# Redesigning a three-helix minibinder against a putative pre-16S rRNA nuclease

The target was a putative pre-16S rRNA nuclease from Bacillota; the sequence shown may be one domain of it. The binder was an 80-residue minibinder made of helices.

Target sequence: MFKPVLGLDLGLNTLGIAVSRSGHLVTGLANLHFPRGQFASAYTAVVKLAEKEMVGTIVLGRPCYPSGDPTEMTFVAEEFAKVLRTQLDRAGLNRVEIQLQDEQGSTLEAAANLHELGLNAKKQKPMIDRAAAEVILTRWLGDHGYDIWR

Starting binder: QEDGRLTVAIEARILRLLRKMKRQAKNMSAEELADAIEDFAFQAKINRPFLTESFKIELKSALKKLRRYAREKLERERNQ

The predicted pose of the binder on its target:
């Protein structure tokens, strides 16, 4: 029995969210917005969504330079995962796994996907985080042997 | 207009996924197929603001047929 997987694209002011309920499709949900670096609402929303969707795994993008070297956001994402682990455990969701997915170029790939849909760069900004979460989750599913449909 | 191009692109993507699901359906368990059908329905629901009315009607019909097929497939698997 497949357990749903969430994909997360964390920024300092936003959280992009995508889900797969089958391992074959990825659907972007919504972007959460919050004051810079204030992730309390993001943790709460992810925990609620993980419970609602009966999620087995949360995949968090791990941004890095093309070289693989860490950025400031790498450390932010790693700390977010640690706190999220605590929040999930306190909510009785200790069976939910958290995995980090290297996301080299996921924002650029998301922007390219939106450009193919005919959106210019200035109008793409509001959609990029959701699309980046879709890229992250699609990559993870492919890397883990799921038959992801494109 | 950008909204019209976005509608065309999104409908094309949804149709591509629908066709892929139909091609894979015979090779999937009834449980796996049911999960895929409902995941597809969820994606269609999320994208409804971008879809034409005629496309929505087409999707509703296609989903009804797929759900029936999945139920019949489940019955066959249980009767084996």
């Amino acid at each position: 029995m497949f357990k749903p997987v969430l994909g997360l694209d964390l920024g300092l002011n936003t959280l992009g969210i995508a889900v797969s309920r089958s391992g074959h499709l990825v659907t972007g949900l919504a972007n959460l917005h919050f004051p810079r670096g204030q992730f309390a609402s993001a943790y709460t929303a992810v925990v609620k969504l993980a419970e609602k969707e009966m999620v087995g795994t949360i995949v968090l993008g791990r941004p890095c330079y093309p070289s693989g070297d860490p950025t400031e956001m790498t450390f932010v994402a790693e700390e977010f995962a640690k706190v999220l682990r605590t929040q999930l455990d306190r909510a009785g969701l200790n069976r939910v796994e958290i995995q980090l997915q290297d996301e080299q170029g996921s924002t650029l790939e998301a922007a390219a996907n939106l450009h193919e849909l005919g959106l210019n760069a200035k109008k793409q900004k509001p959609m990029i985080d959701r699309a980046a979460a879709e890229v992250i989750l699609t990559r993870w599913l492919g890397d883990h042997g799921y038959d992801i449909w494109r | 207009q950008e909204d019209g191009r976005l509608t065309v692109a999104i409908e094309a993507r949804i149709l591509r996924l629908l066709r892929k699901m139909k091609r894979q359906a015979k090779n999937m368990s009834a449980e796996e197929l049911a999960d895929a059908i409902e995941d597809f329905a969820f994606q269609a629901k999320i994208n409804r603001p971008f879809l034409t009315e005629s496309f929505k009607i087409e999707l509703k019909s296609a989903l009804k047929k797929l759900r029936r097929y999945a139920r019949e497939k489940l019955e066959r698997e249980r009767n084996q």

In the starting pose, helices 1 and 2 of the binder did the work. Along helix 1, binder Glu2 paired with target Lys123, binder Leu6 and Ala9 lay against target Leu117, and binder Leu17, Lys20, Met21 and Gln24 gathered around target Trp149. Along helix 2, binder Asp39 was the polar center: its side chain hydrogen-bonded to the backbone of target Arg21 and Ser22 and to the Ser22 side chain. Around it, binder Phe40 touched target Leu25, binder Phe42 covered target Val19, Arg21, Thr27 and Leu29, and binder Gln43 and Ile46 met target Thr27.

Nothing here was measured. Structures came from a prediction model, and each effect was read from how that model scored one interface against another. Each mutant was compared with the running best, which at first was the starting design.

## 1. p.Glu32Leu

The first mutant carried a single edit in helix 2, p.Glu32Leu. The modelled interaction got weaker, and the running best stayed as it was. Binder Glu32 had hydrogen-bonded to target His24; Leu32 found no lasting partner. The likely reason is that a polar contact was given up and the greasy side chain put nothing in its place.

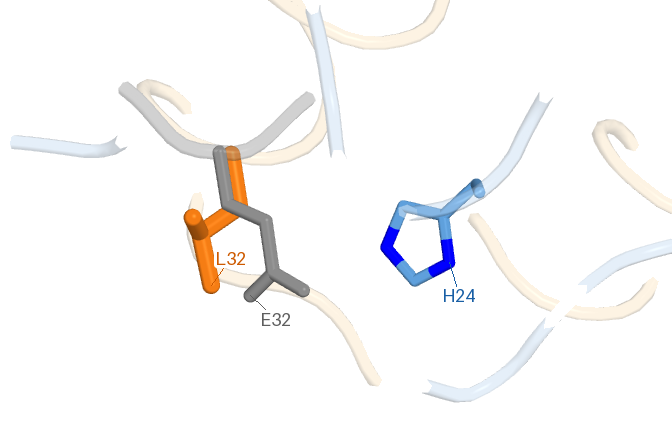
Close-up of p.Glu32Leu beside target His24, with the old side chain in gray, the new one in orange and the target in blue. Here and below, any dashes link polar atoms that lie close in one sampled model; a bond that most other predictions lack is treated as absent in the text.

## 2. p.Arg5Asn, p.Leu6Trp, p.Asp39Asn and p.Phe40Ile

This mutant combined p.Arg5Asn and p.Leu6Trp in helix 1 with p.Asp39Asn and p.Phe40Ile in helix 2. It brought a large predicted loss and was not carried forward. The model gave no trustworthy placement, so the new contacts cannot be read. At stake were binder Leu6 against target Leu117, Phe40 against target Leu25, and the hydrogen bonds of Asp39 to target Arg21 and Ser22. With four edits together, none can be singled out.

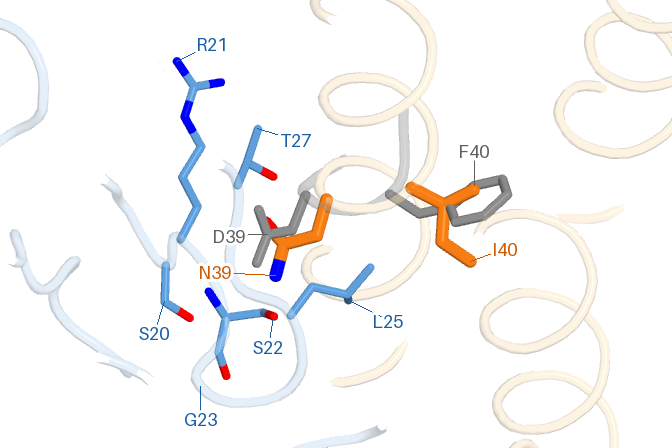
Close-up of p.Asp39Asn and p.Phe40Ile, the variant laid onto the earlier design's pose, near target Arg21, Ser22, Leu25 and Thr27.

## 3. p.Leu6Thr and p.Ile46Val

Next came p.Leu6Thr in helix 1 with p.Ile46Val in helix 2. The pair was favored by the calculation and became the running best. Binder Leu6 had rested on target Leu117; Thr6 touched target Leu119 instead. Binder Val46 kept the contact with target Thr27 that Ile46 had made. Perhaps both sites simply tolerate smaller side chains, but the pair was never split.

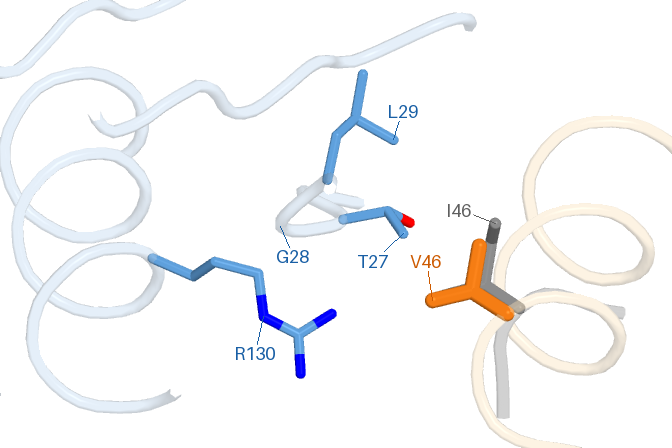
Close-up of p.Ile46Val near target Thr27, Gly28, Leu29 and Arg130.

## 4. p.Lys20Asn

Here one residue in helix 1 changed, by p.Lys20Asn. The edit was predicted to diminish binding, so the running best stood. Yet binder Asn20 still lay against target Trp149, as Lys20 had, and its side chain added a hydrogen bond to the backbone of target Arg150. The listed contacts do not explain the loss.

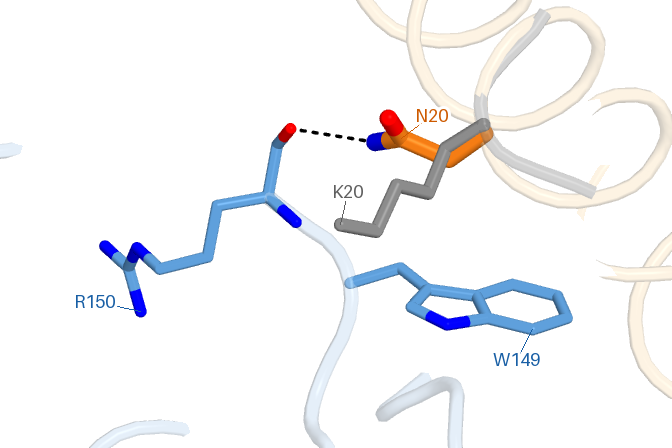
Close-up of p.Lys20Asn near target Trp149 and Arg150.

## 5. p.Ala36Leu and p.Phe42Tyr

Two helix 2 edits came together, p.Ala36Leu and p.Phe42Tyr. The calculation disfavored them strongly, and they were dropped. Binder Ala36 had touched only target Trp149, while Leu36 also reached target Ser22, His24 and Leu25. Binder Tyr42 kept target Thr27 and Leu29 but lost Val19 and Arg21, and the hydrogen bond from binder Glu32 to target His24 disappeared. Leucine's extra bulk may have disturbed the fit, though the pair does not show which edit did the harm.

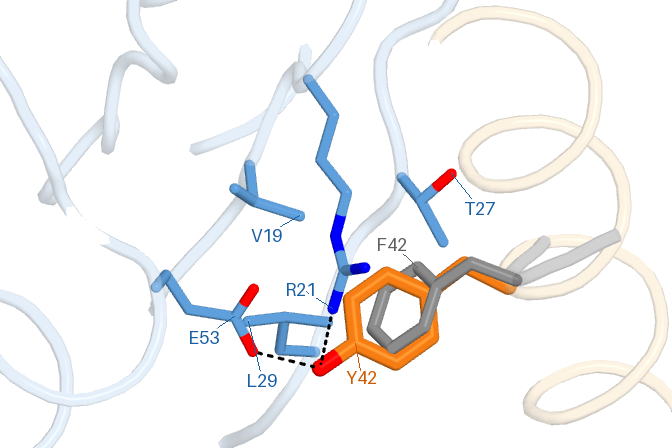
Close-up of p.Phe42Tyr near target Val19, Arg21, Thr27, Leu29 and Glu53.

## 6. p.Phe42Gln

The same position was then edited alone, by p.Phe42Gln. The predicted strength was essentially unchanged, and the running best was kept. Binder Gln42 held target Thr27 and Leu29 and, like Tyr42 before it, let go of Val19 and Arg21. Since a polar, non-aromatic side chain did about as well, this spot probably does not depend on an aromatic ring.

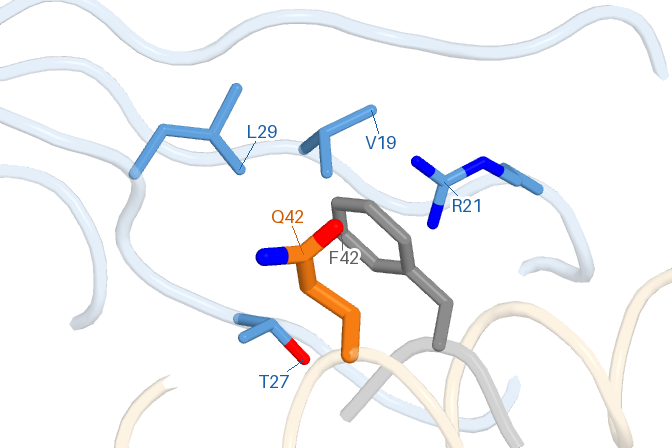
Close-up of p.Phe42Gln near target Val19, Arg21, Thr27 and Leu29.

## 7. p.Asp39Trp

This mutant put the largest natural side chain at the polar center, by p.Asp39Trp. The result was a large predicted loss, and the edit was not kept. Binder Asp39 had been hydrogen-bonded to target Arg21 and Ser22; for Trp39 the model offered no reliable pose. Tryptophan is bulky and has no negative charge, a poor substitute, it seems, for a small acid among polar partners.

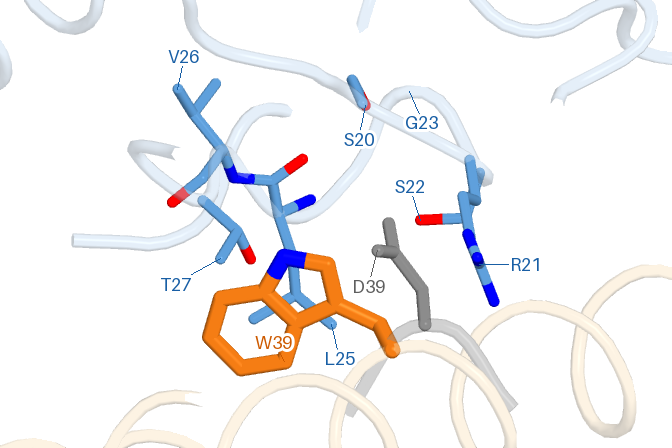
Close-up of p.Asp39Trp, the variant laid onto the earlier design's pose, near target Arg21, Ser22, Leu25 and Thr27.

## 8. p.Ile10Phe, p.Lys20Asn, p.Ala36Val and p.Phe42Ser

Four edits arrived at once: p.Ile10Phe and p.Lys20Asn in helix 1, p.Ala36Val and p.Phe42Ser in helix 2. Together they were predicted to boost binding, and this mutant became the running best. Binder Ile10 had made no lasting contact, whereas Phe10 covered target Leu117 and Leu119. Binder Asn20 stayed on target Trp149, Val36 added target Ser22 to Trp149, and Ser42 kept target Thr27 while hydrogen-bonding to target Arg21. The new greasy contact at Phe10 is a plausible contributor, but no edit was isolated here. Asn20, disfavored alone in the earlier background, may have been merely carried along.

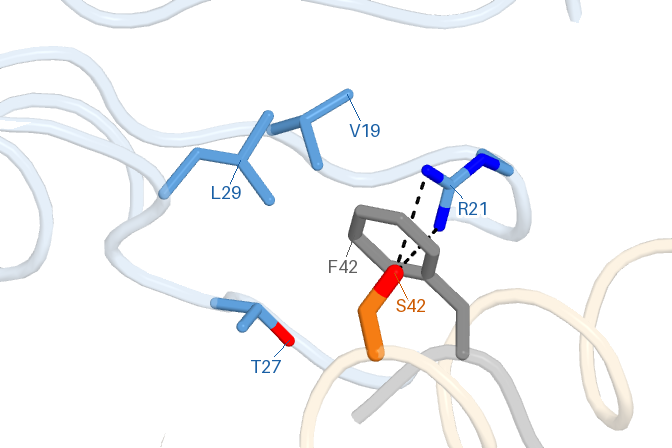
Close-up of p.Phe42Ser near target Val19, Arg21, Thr27 and Leu29.

## 9. p.Arg5Gln and p.Gln43Met

The next mutant paired p.Arg5Gln in helix 1 with p.Gln43Met in helix 2. The modelled interaction got much weaker, and the running best was retained. The side chain of binder Gln43 had hydrogen-bonded to the backbone of target Val26 and to target Thr27; Met43 kept only the nonpolar contact with Thr27. Nearby, binder Glu32 lost target His24 and binder Glu38 lost its backbone hydrogen bond to target Arg21. Unreplaced polar contacts may be part of the story, but the two edits came together.

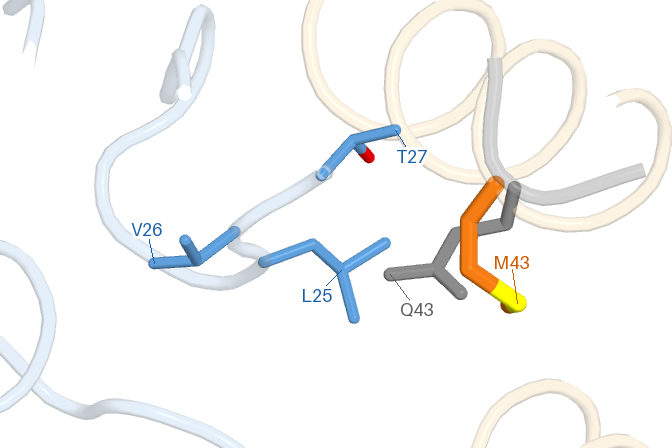
Close-up of p.Gln43Met near target Leu25, Val26 and Thr27.

## 10. p.Glu2Ile, p.Leu17Thr, p.Glu31Gln and p.Glu32Leu

This mutant carried p.Glu2Ile and p.Leu17Thr in helix 1, and p.Glu31Gln and p.Glu32Leu in helix 2. A large predicted loss followed, and none of the four was kept. Binder Ile2 could not pair with target Lys123, Thr17 held target Leu25 but lost Trp149, and Gln31 let go of target Met1. Binder Leu32 touched target Ser22 in place of the hydrogen bond to His24. The set removed both charge and nonpolar surface, which fits the loss without dividing the blame.

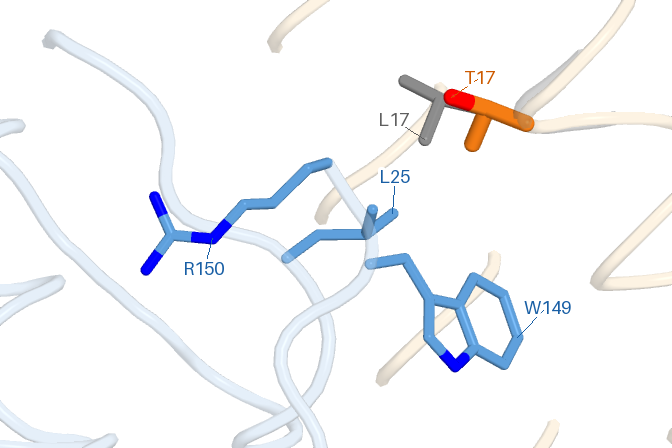
Close-up of p.Leu17Thr near target Leu25, Trp149 and Arg150.

## 11. p.Gln43Ile

Position 43 came back with a single edit, p.Gln43Ile. It was favored by the calculation and became the running best. Binder Ile43 gave up the same hydrogen bonds to target Val26 and Thr27 that Met43 had, but it touched target Leu25 as well as Thr27. That added nonpolar contact probably outweighed the lost polar ones. It also shows that losing those hydrogen bonds need not be costly in the model.

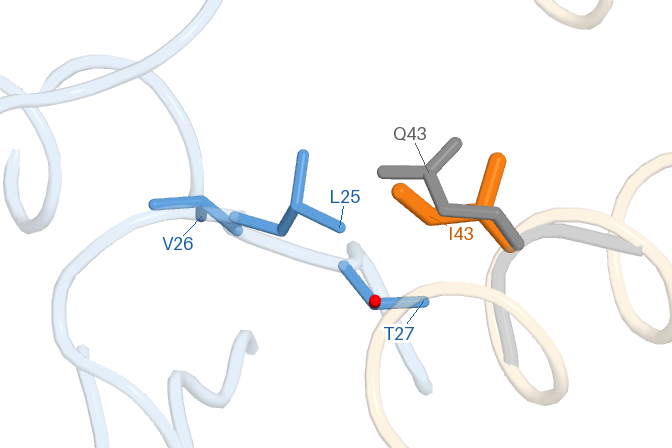
Close-up of p.Gln43Ile near target Leu25, Val26 and Thr27.

## 12. p.Phe40Ile

In helix 2, p.Phe40Ile was tried by itself. It gave a predicted loss, and the running best did not change. Oddly, binder Ile40 sat more firmly on target Leu25 than Phe40, which had only grazed it. Elsewhere, binder Arg13 lost target Leu117 and binder Leu17 lost target Arg150. The contacts at position 40 do not account for the result.

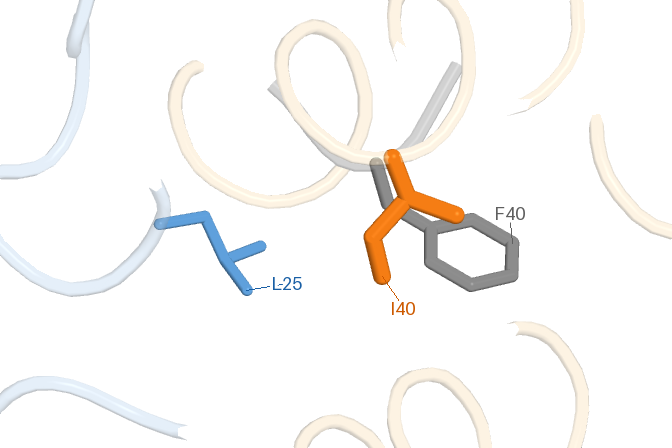
Close-up of p.Phe40Ile near target Leu25.

## 13. p.Arg13Lys

A helix 1 edit followed, p.Arg13Lys. The modelled interaction held about level, so the edit was not carried forward. Binder Lys13 lay against target Leu117 just as Arg13 had. Both side chains are long and positively charged, which probably explains the even result.

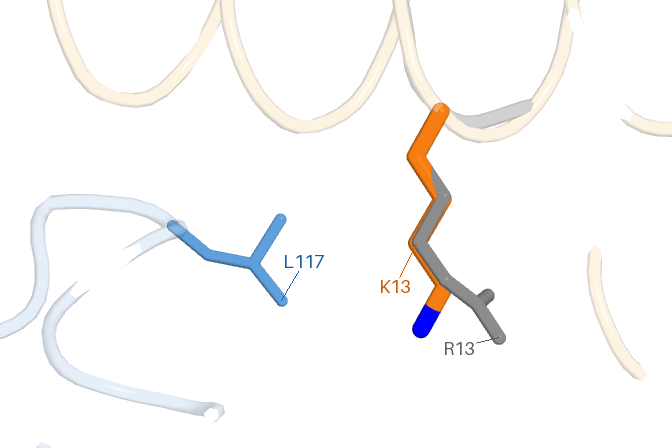
Close-up of p.Arg13Lys near target Leu117.

## 14. p.Glu2Asp, p.Arg16Glu, p.Gln24Glu and p.Glu38Pro

Four edits were made together: p.Glu2Asp, p.Arg16Glu and p.Gln24Glu in helix 1, and p.Glu38Pro in helix 2. The calculation disfavored them heavily, and the running best remained. Binder Asp2, one carbon shorter, lost target Asn120 and Lys123. Binder Glu16 lost the side-chain hydrogen bond that Arg16 had made to the backbone of target Arg150. Binder Glu24 stayed on target Trp149, and Pro38 kept its backbone hydrogen bond to target Arg21. The reversed charge at position 16 is one suspect among several, and the mutant cannot rank them.

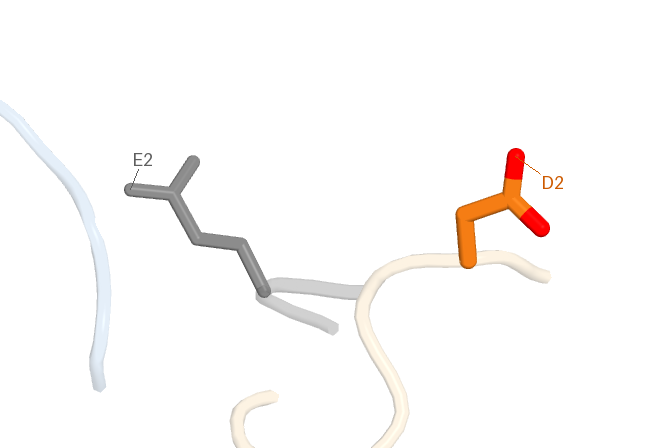
Close-up of p.Glu2Asp, the old binder laid onto the new pose, with no target residue close enough to be drawn.

## 15. p.Arg19Lys

Then came p.Arg19Lys, also in helix 1. The predicted strength barely moved, and the edit was left out. Neither binder Arg19 nor Lys19 made a lasting contact with the target. A charge-preserving swap away from the interface would be expected to matter little.

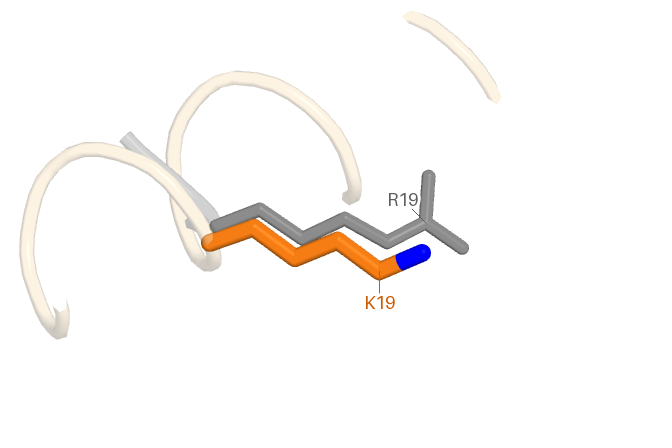
Close-up of p.Arg19Lys, with no target residue close enough to be drawn.

## 16. p.Asp35Ala

At the start of the helix 2 contact surface, p.Asp35Ala was made alone. The calculation saw no real difference, and the running best stood. Binder Ala35 still touched target Arg21 and Ser22, as Asp35 had. The acid's charge therefore seems dispensable here.

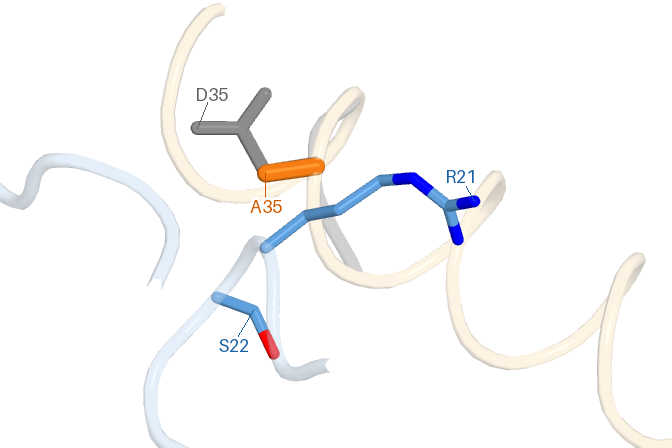
Close-up of p.Asp35Ala near target Arg21 and Ser22.

## 17. p.Asp39Asn

Here p.Asp39Asn, seen earlier in company, was tested alone. It produced a large predicted loss and was rejected. In the running best, binder Asp39 formed a salt bridge with target Arg21, and its side chain hydrogen-bonded to the backbone of Arg21 and Ser22 and to the Ser22 side chain. The model gave no dependable pose for Asn39. Asparagine is close to aspartate in size but neutral, so the missing negative charge is the likeliest cause.

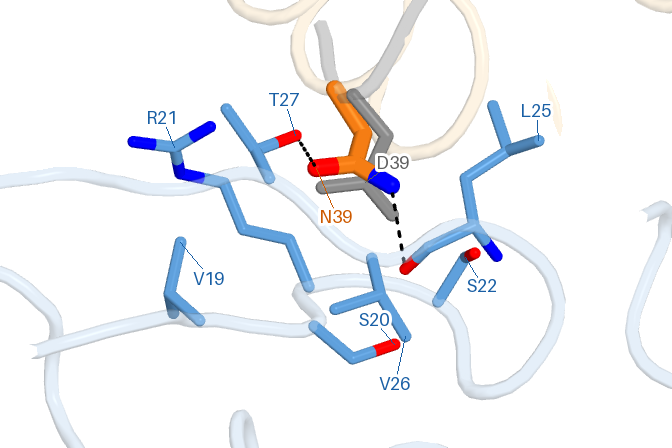
Close-up of p.Asp39Asn near target Ser20, Arg21, Ser22, Leu25 and Thr27.

## 18. p.Glu31Ala and p.Tyr69Asp

This mutant joined p.Glu31Ala in helix 2 to p.Tyr69Asp in helix 3. The prediction came out about even, and the running best was kept. Binder Ala31 only skimmed target Met1, where Glu31 had made fuller contact, and position 69 touched nothing before or after. Binder Glu32 also lost its hydrogen bond to target His24. Neither contact looks decisive in this background.

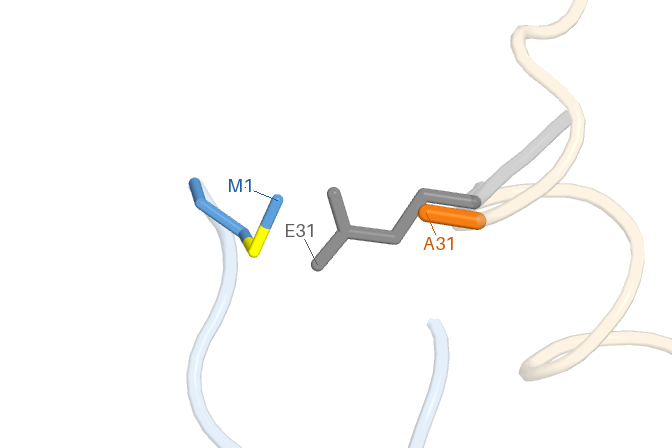
Close-up of p.Glu31Ala near target Met1.

## 19. p.Gly4Glu and p.Asp35Ala

The pair here was p.Gly4Glu in helix 1 and, once more, p.Asp35Ala in helix 2. The modelled interaction was again much the same, and neither edit was adopted. Binder position 4 had no lasting target contact in either form, and Ala35 again kept target Arg21 and Ser22. This agrees with the single edit at position 35.

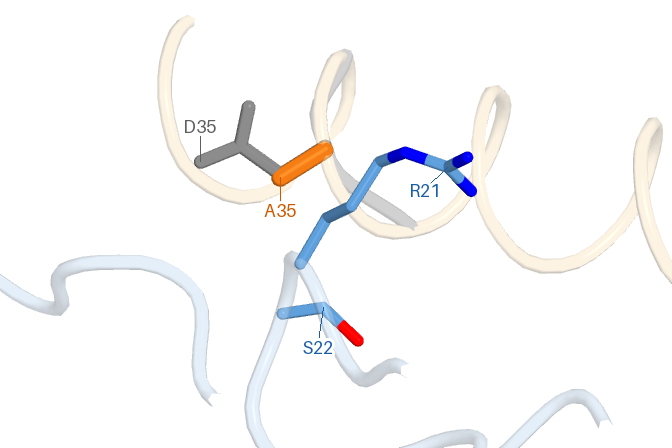
Close-up of p.Asp35Ala near target Arg21 and Ser22.

## The overall best

The overall best was the mutant that introduced p.Gln43Ile. It also carried p.Leu6Thr, p.Ile10Phe, p.Lys20Asn, p.Ala36Val, p.Phe42Ser and p.Ile46Val, and its predicted gain over the starting design was large.

Final binder: QEDGRTTVAFEARILRLLRNMKRQAKNMSAEELADVIEDFASIAKVNRPFLTESFKIELKSALKKLRRYAREKLERERNQ

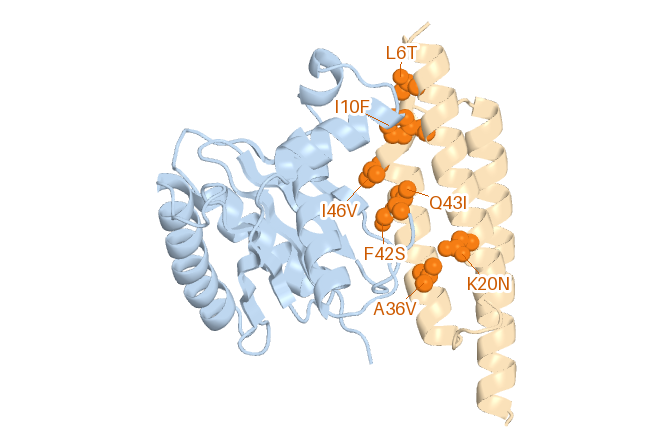
The whole final complex, with the target in pale blue, the binder in pale orange and the side chains that differ from the start as orange spheres.

## What this target wants from a binder

The predictions favor, above all, an aspartate at binder position 39, facing target Arg21 and Ser22. Asparagine alone and tryptophan alone both brought large predicted losses, so a small, negatively charged side chain is the clearest requirement.

Beside it, position 43 favored isoleucine, which reaches target Leu25 and Thr27. Methionine fared badly, though only alongside another edit. Position 40 favored phenylalanine over isoleucine, for reasons the contacts do not show. Position 42 was permissive: glutamine matched phenylalanine, and serine sat within a favored group. At position 36, valine belonged to a favored group and leucine to a strongly disfavored one, a hint that modest size suits it.

On helix 1, the predictions are consistent with a nonpolar side chain at position 10 against target Leu117 and Leu119, and with leucine at position 17 near target Trp149, but neither was isolated. Glu2, facing target Lys123, and Arg16, at the backbone of target Arg150, are best left alone, because the mutants that changed them did poorly as groups. Glu32 is less certain: leucine there was disfavored, yet its hydrogen bond to target His24 could vanish without a predicted cost.

Positions 13, 19 and 35 accepted the conservative or smaller side chains tried. What the predictions advise against is neutralizing Asp39, or trading polar contacts for greasy side chains that gain no new partner. Whether any of these designs truly binds remains unknown.